Nanobody mutations against a LuxR-type helix-turn-helix domain

The site on this target, an HTH luxR-type domain-containing protein from the Terrabacteria group, mixes exposed hydrophobic side chains with polar and charged ones along helices and adjoining loops. A binder has to cover the former without stripping water from the latter and leaving them unpaired. Here the binder is a 116-residue nanobody. All structures and effects below come from a structural model, so they are plausible predictions that no experiment has verified.

Target sequence: MWRLSMKHLTKRELEVCKYLTQGLDNSEIAARLFISRHTVKIYVSSIIEALGAKNRTEAAYILAKRNIM

Starting nanobody: EVKLVESGGGLVQPGGSLRLSCAASGSISSLILMGWYRQTPGKQRDLVADITRGGSTDYGDSVKGRFTISRDNTKNTVYLQMNSLKPEDTAVYYCYGIDSEHEPYWGQGTQVTVSS

Backbone model:
């Protein structure tokens, strides 16, 4: 239940955020992190939800804007 | 509480075969993803294979064509058929799963040794 109240990203999900802002697709991210495309898809879904974004494109925009600051 | 329990590891000659099993116990009705990672000393855990509840598979490049993953959703069990084993396949193999709330689970690992 504690995870129901949190909008935190895991360390692995934060690594995925980096590659999202670089425009890598799920297969490219999977290759970089030695994980499956399925796992990347799940992490991307969690990132979109955590950011309150509509989709992957908006999530990448939000992440890039925060990283500029 | 979910526990992942591996079985089927052991010692095998090059060119041989092994079949690994991993059962989820104490779990809710299904995991959305189940699979296998392996780790050799001094290296990261690398994907071996995983499979979604719907049956979509992914494989690490070094095992494609030699290993086959399958699952039985009614038993929350995943299987890894490992054929044409090579010494470089020697590793600790970890069962891995993710539930519908994206919570990850790891088994304690089973040793696979391919003798030279």
């Amino acid at each position: 239940m504690w995870r129901l109240s949190m909008k935190h990203l895991t360390k692995r999900e934060l690594e995925v955020c980096k590659y999202l802002t670089q425009g890598l697709d799920n297969s490219e991210i999977a290759a970089r992190l030695f994980i499956s495309r399925h796992t990347v898809k799940i992490y991307v879904s969690s990132i979109i939800e955590a950011l309150g974004a509509k989709n992957r494109t908006e999530a990448a925009y939000i992440l890039a804007k925060r990283n500029i600051m | 509480e979910v526990k992942l329990v591996e079985s089927g590891g052991g010692l095998v000659q090059p060119g041989g075969s092994l079949r690994l099993s991993c059962a989820a116990s104490g779990s809710i009705s299904s995991l959305i993803l189940m699979g296998w990672y392996r780790q050799t000393p001094g290296k990261q855990r690398d994907l071996v294979a995983d499979i979604t509840r719907g049956g979509s598979t992914d494989y690490g490049d070094s095992v494609k064509g030699r290993f086959t993953i399958s699952r039985d959703n009614t038993k929350n069990t995943v299987y890894l058929q490992m054929n044409s084993l090579k010494p470089e396949d020697t590793a600790v193999y970890y069962c891995y799963g993710i539930d519908s709330e994206h919570e990850p689970y790891w088994g304690q690992g089973t040793q696979v040794t391919v003798s030279s």

Numbering is sequential along each chain, not by an antibody scheme. Mutations are always in the nanobody, and target residues are labelled as such. Each step is made on, and compared with, the working design, meaning the best one so far. At the start, the nanobody's framework lies against the target's F34–S36 loop, CDR2 meets target S36, R37 and H38, and CDR1 and CDR3 converge on target I42.

Step 1 is S56R, replacing a CDR2 serine that hydrogen bonds to target H38. The variant underperforms in silico and has no reliable pose. Arginine may be too long to reproduce the short reach of a hydroxyl.

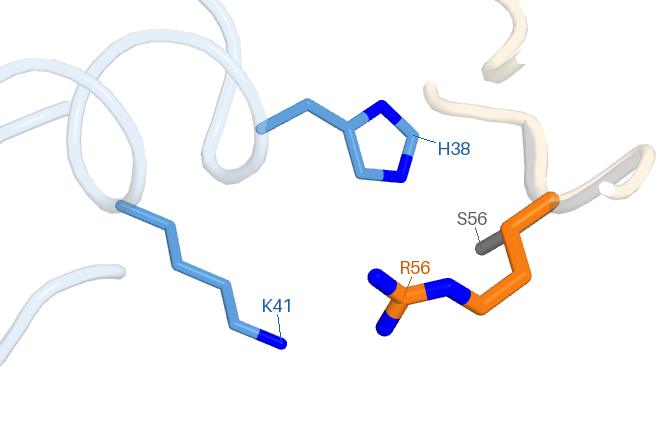
S56R near target H38 and K41, with the old side chain gray, the new one orange and target residues blue. The close-ups each come from a single predicted structure, whose polar contacts are dashed; some don't hold up in repeat predictions, and the text doesn't count them.

Step 2 combines I32L, D58Q and H102L. I32 and H102 rest on target I42, and H102 hydrogen bonds to target S46. D58 lies against target S36 and holds target R37 through a salt bridge and a backbone hydrogen bond. The set is predicted to weaken binding. The model cannot place it confidently; lost polar pairing could be responsible, but no mutation can be singled out.

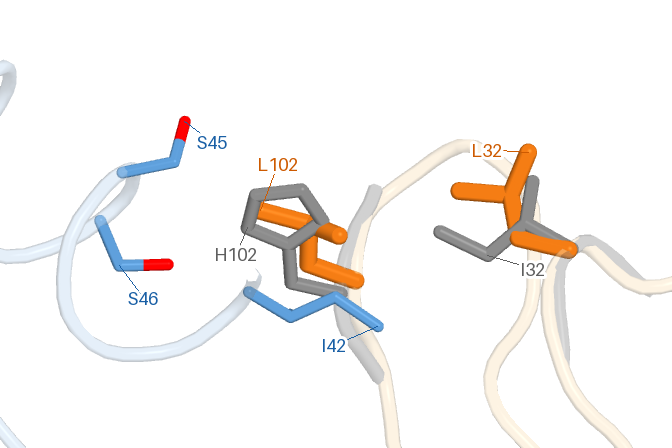
H102L and I32L near target I42, S45 and S46.

Step 3 tries D58L alone, putting a hydrocarbon where the aspartate pairs with target R37. It is predicted to be harmful, and the pose becomes uncertain. In this background, leucine apparently does not make up for the lost polar bonds.

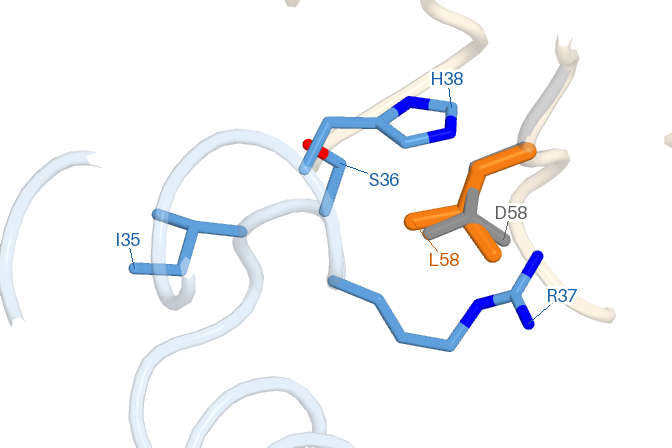
D58L near target S36, R37 and H38.

Step 4, D58T, swaps the same salt-bridging aspartate for a small hydroxyl side chain. This variant is expected to be a weaker binder. No dependable pose emerges, perhaps because threonine offers neither a charge for target R37 nor much packing surface.

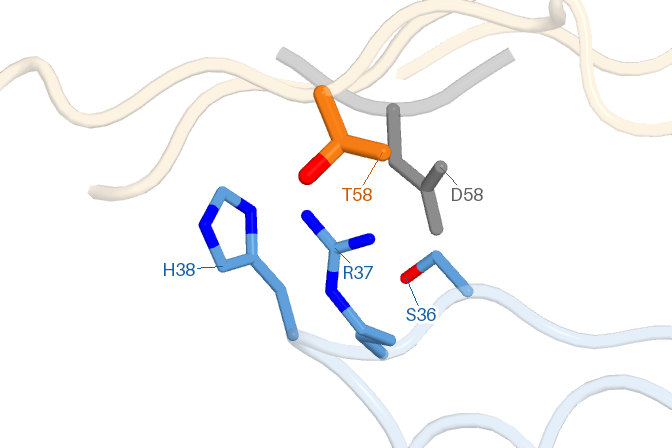
D58T near target S36, R37 and H38.

Step 5 is I32F, enlarging the CDR1 residue that leans on target I42. The mutation is predicted to be deleterious. Its contacts cannot be assigned, though a rigid ring may fit poorly where an aliphatic chain sat.

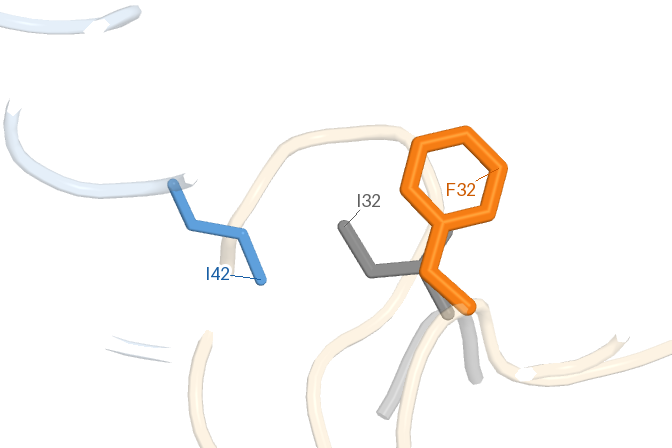
I32F beside target I42.

Step 6 pairs H102K with P104E in CDR3. H102 touches target I42 and S46, while P104 has no consistent partner. The pair outperforms the starting design in silico and is carried forward. K102 still covers target I42, and now hydrogen bonds to target S45 and forms a salt bridge with target E49. E104 hydrogen bonds to target Y43. Longer, charged side chains seem to reach additional partners, although the credit cannot be divided between them.

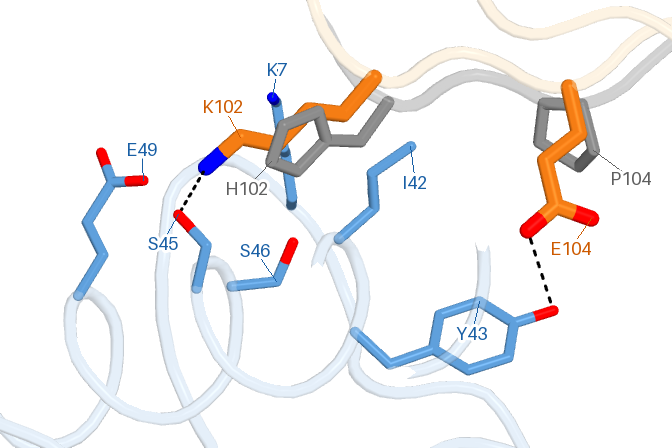
H102K and P104E near target I42, Y43, S45 and E49.

Step 7 makes I32L and I98L, moving the branch point in two side chains that both contact target I42. Together they are predicted to weaken binding. Both leucines still reach target I42, but L47 leaves target I35 and K102 loses its salt bridge to target E49. A small change in shape may therefore disturb contacts some distance away.

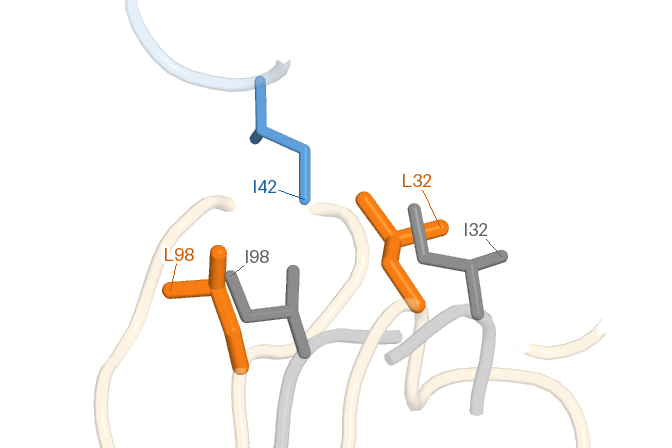
I98L and I32L beside target I42.

Step 8 introduces L33Y and D50Y. L33 sits against target H38 and I42, and D50 hydrogen bonds to target S36 and H38. The variant badly underperforms in silico, with no trustworthy pose. Two large rings may crowd the centre of the interface, and the carboxylate is lost as well.

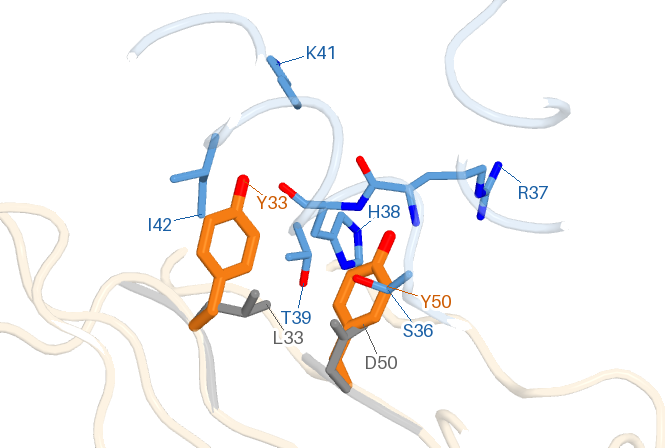
L33Y and D50Y near target S36, H38, T39 and I42.

Step 9 combines D50G, which removes the side chain bonded to target S36 and H38, with E101Y, at a position with no stable contact. The combination is predicted to be strongly deleterious, and the model finds no settled arrangement. Losing the D50 hydrogen bonds is the likelier cause, but the tyrosine cannot be excluded.

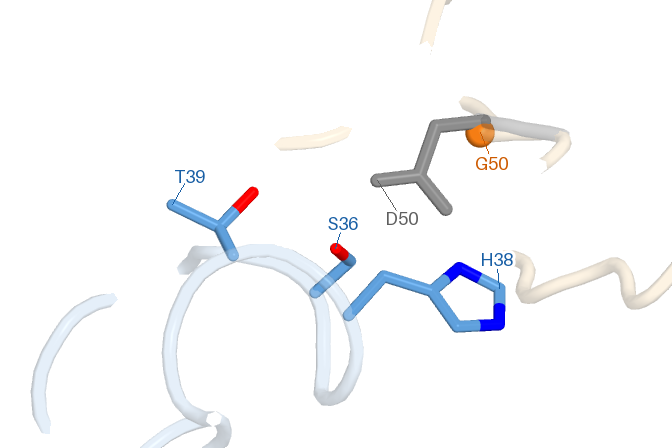
D50G near target S36, H38 and T39.

Step 10 brings together I32L, D58L and I98L. The isoleucines contact target I42, and D58 pairs with target R37. The trio is predicted to strengthen binding and enters the working design. L58 lies against target R37 and H38, L32 stays on target I42, and L98 spans target I42 and Y43. Y37 gains a hydrogen bond to the backbone of target S36, Y96 gains one to target T39, and D50 presses against target H38. The L47 contact with target I35, the K102 bridge to target E49 and the E104 bond to target Y43 are lost. Only D58L separates this variant from step 7, yet it hurt in step 3. Its value evidently depends on the surrounding mutations, perhaps because together they let the interface settle differently.

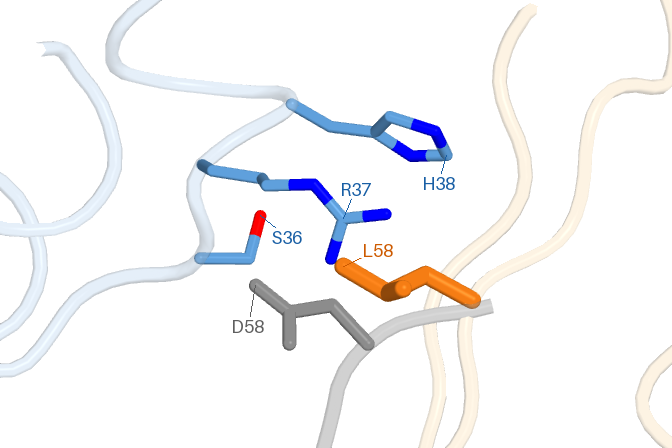
D58L near target S36, R37 and H38.

Step 11 is E101S, at a residue that only grazes target T10. It is predicted to be neutral and is not kept. Serine makes the same glancing contact, suggesting that this position contributes little.

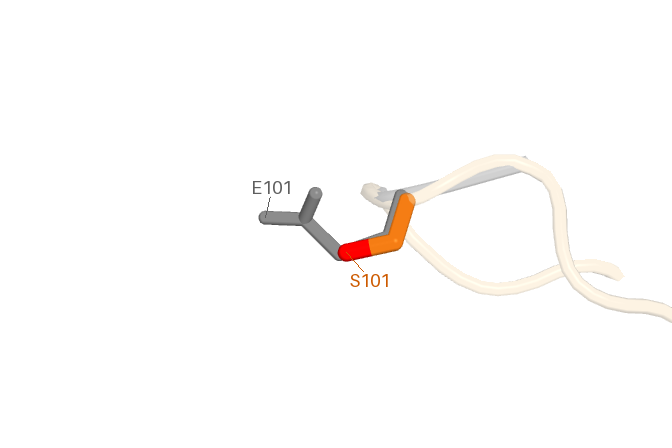
E101S, with no target residue close enough to be drawn.

Step 12 makes T52D and E104Y. T52 rests on target H38, while E104 now lies against target R12 and Y43 and forms a salt bridge with that arginine. The result is expected to be a much weaker binder, and its pose is unresolved. Removing the charge that faces target R12 could explain this, as could placing a second carboxylate near D50.

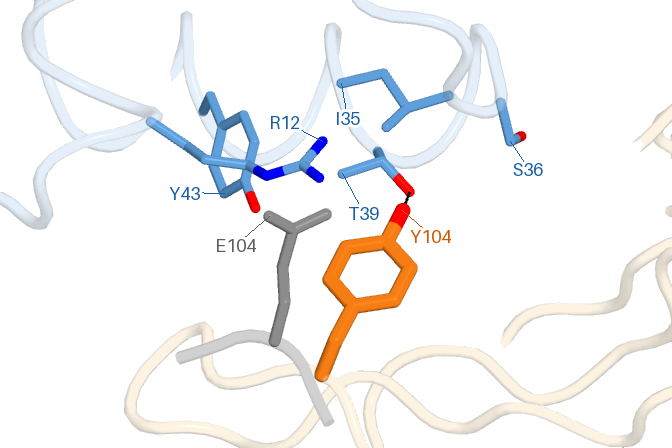
E104Y near target R12, T39 and Y43.

Step 13, L33V, shortens the CDR1 residue lying against target H38 and I42. It is predicted to be beneficial and is retained. V33 only brushes target H38, T39 and I42, while L98 gains contact with target T39. The smaller side chain may make room for its neighbour to pack more closely.

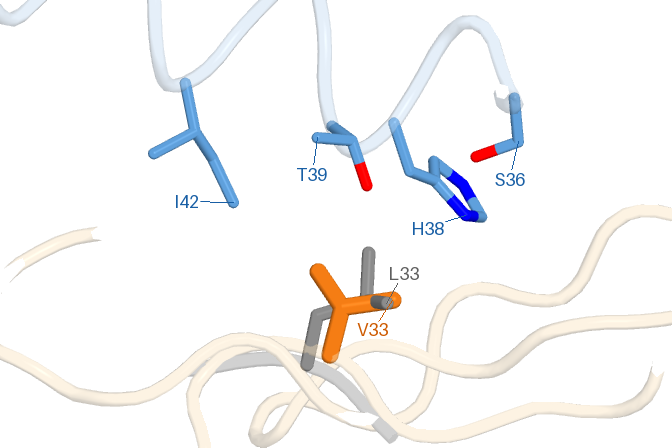
L33V near target H38, T39 and I42.

Step 14 pairs K102R with E103D. K102 now runs along target E13, I42 and Y43, with a backbone hydrogen bond to that tyrosine, and E103 just skims target T10. The pair is predicted to be harmless but brings no clear gain, so it is set aside. R102 keeps the packing, forms a salt bridge with target E13, and hydrogen bonds to target S46 and the backbone of target H8. D103 stays peripheral. The new bonds may only repay the cost of displacing water.

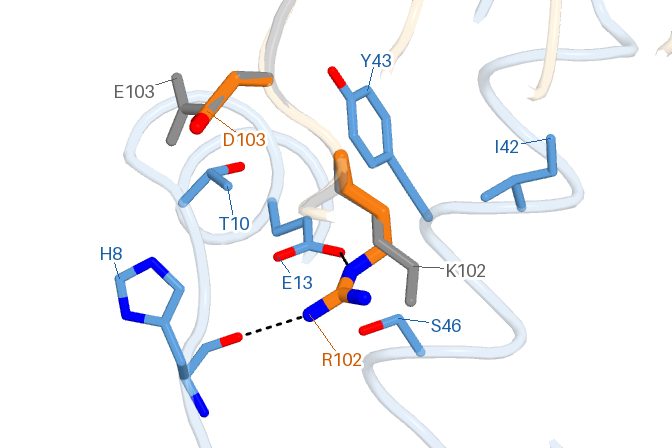
K102R and E103D near target H8, T10, E13 and S46.

Step 15 is K102T, shortening and neutralizing the side chain that stretches across target E13, I42 and Y43. It is predicted to weaken binding sharply. The pose shifts: T102 ends up against target Y61, L58 leaves target R37 and H38, and E104 no longer rests on target R12. A longer side chain here seems to help orient the whole nanobody.

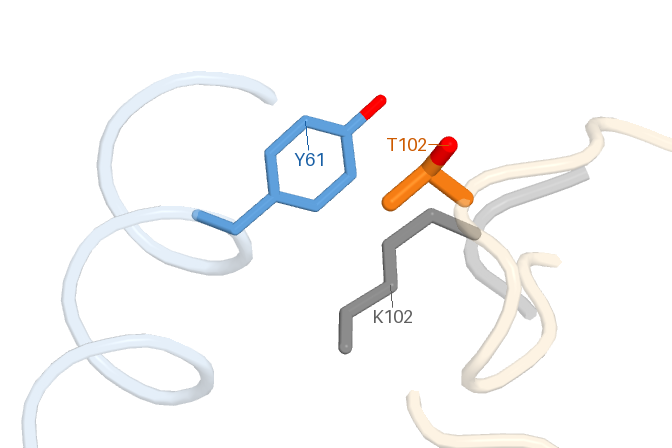
K102T beside target Y61.

Step 16, L58Y, puts a ring in place of the leucine covering target R37 and H38. In silico it underperforms by a wide margin, leaving no credible pose. Tyrosine is probably too bulky or rigid for that space.

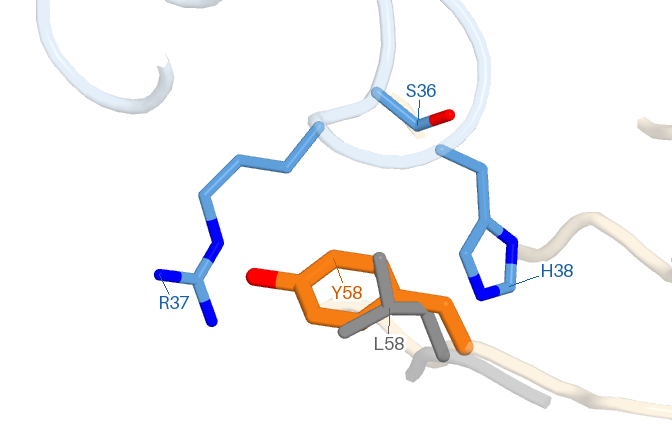
L58Y near target S36, R37 and H38.

Step 17 is E104N, exchanging the glutamate that meets target R12 and Y43 for a shorter, neutral amide. The mutation is predicted to be very harmful. N104 hydrogen bonds to target Y43 but does not engage target R12, and K102 loses its backbone bond to target Y43. Charge and reach both appear to matter, in keeping with step 12.

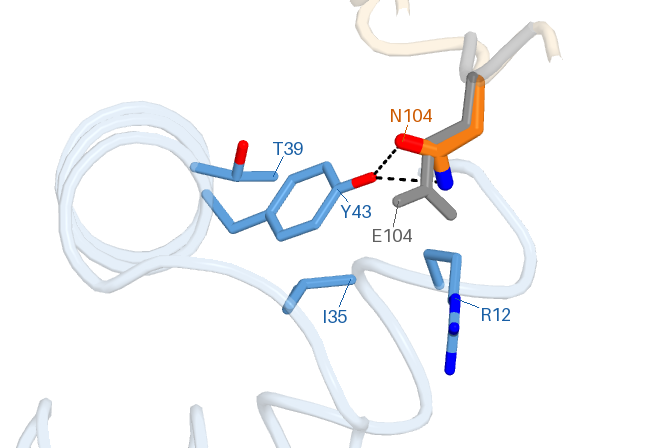
E104N near target R12, T39 and Y43.

Step 18 tries L58T, a smaller, polar replacement for the leucine on target R37 and H38. A far weaker binder is expected. T58 hydrogen bonds to target H38, which apparently cannot compensate for the lost packing.

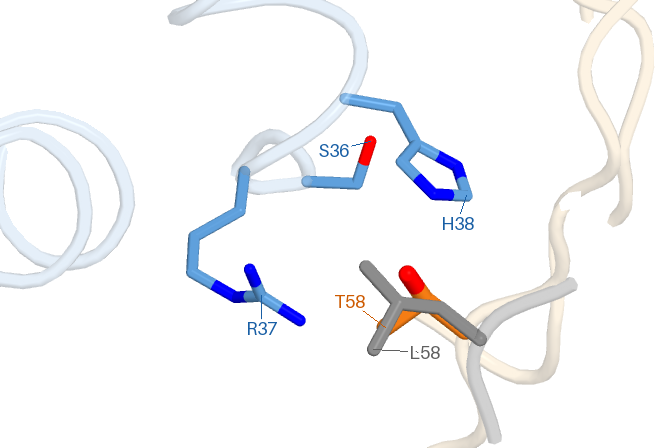
L58T near target S36, R37 and H38.

Step 19 combines D50N with L58I. D50 bonds to target S36 and H38 and sits against that histidine, and L58 covers target R37 and H38. Conservative as they look, the mutations are predicted to be highly deleterious, and no firm pose is found. Either the missing charge or the altered branching could be responsible.

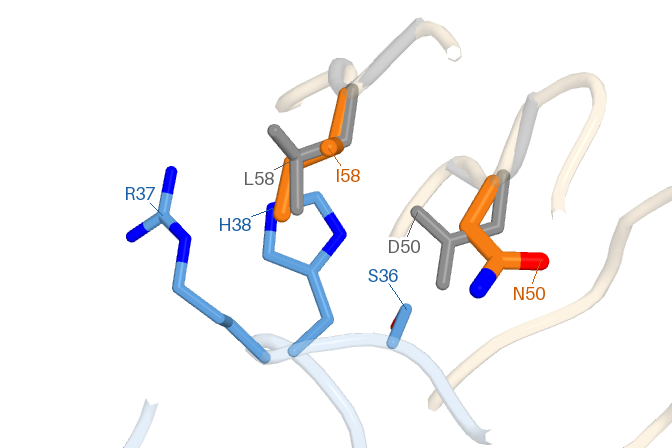
L58I and D50N near target S36, R37 and H38.

The best design is the one from step 13, carrying I32L, L33V, D58L, I98L, H102K and P104E. It far outperforms the start in silico, although confidence in its modelled interface is only moderate.

Final nanobody: EVKLVESGGGLVQPGGSLRLSCAASGSISSLLVMGWYRQTPGKQRDLVADITRGGSTLYGDSVKGRFTISRDNTKNTVYLQMNSLKPEDTAVYYCYGLDSEKEEYWGQGTQVTVSS

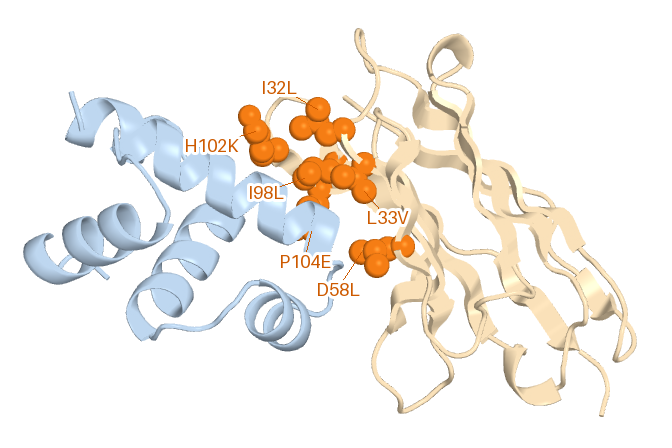
The final complex, with the target pale blue, the nanobody pale orange and the side chains that differ from the start as orange spheres.

The predictions favor a binder that surrounds target H38 with compact polar side chains: D50 bonding to it and to target S36, S56 adding a hydroxyl, and T52 packing alongside. Leucine at 58 suits target R37 and H38, but only helped in company with L32 and L98, which cover target I42; a small valine at 33 seems to leave them room. Y37, Q44 and L47 hold the target's F34–S36 loop, and Y96 bonds to target T39, though none of these was varied.

In CDR3, the predictions favor a long, basic residue at 102 across target E13, I42 and Y43, and glutamate at 104 facing target R12. Positions 101 and 103 appear peripheral. They disfavor aromatic rings at 32 and 58, arginine at 56, threonine at 58 or 102, and loss of the charge at 104. Replacing D50 also looks risky, though it was only tried alongside other mutations.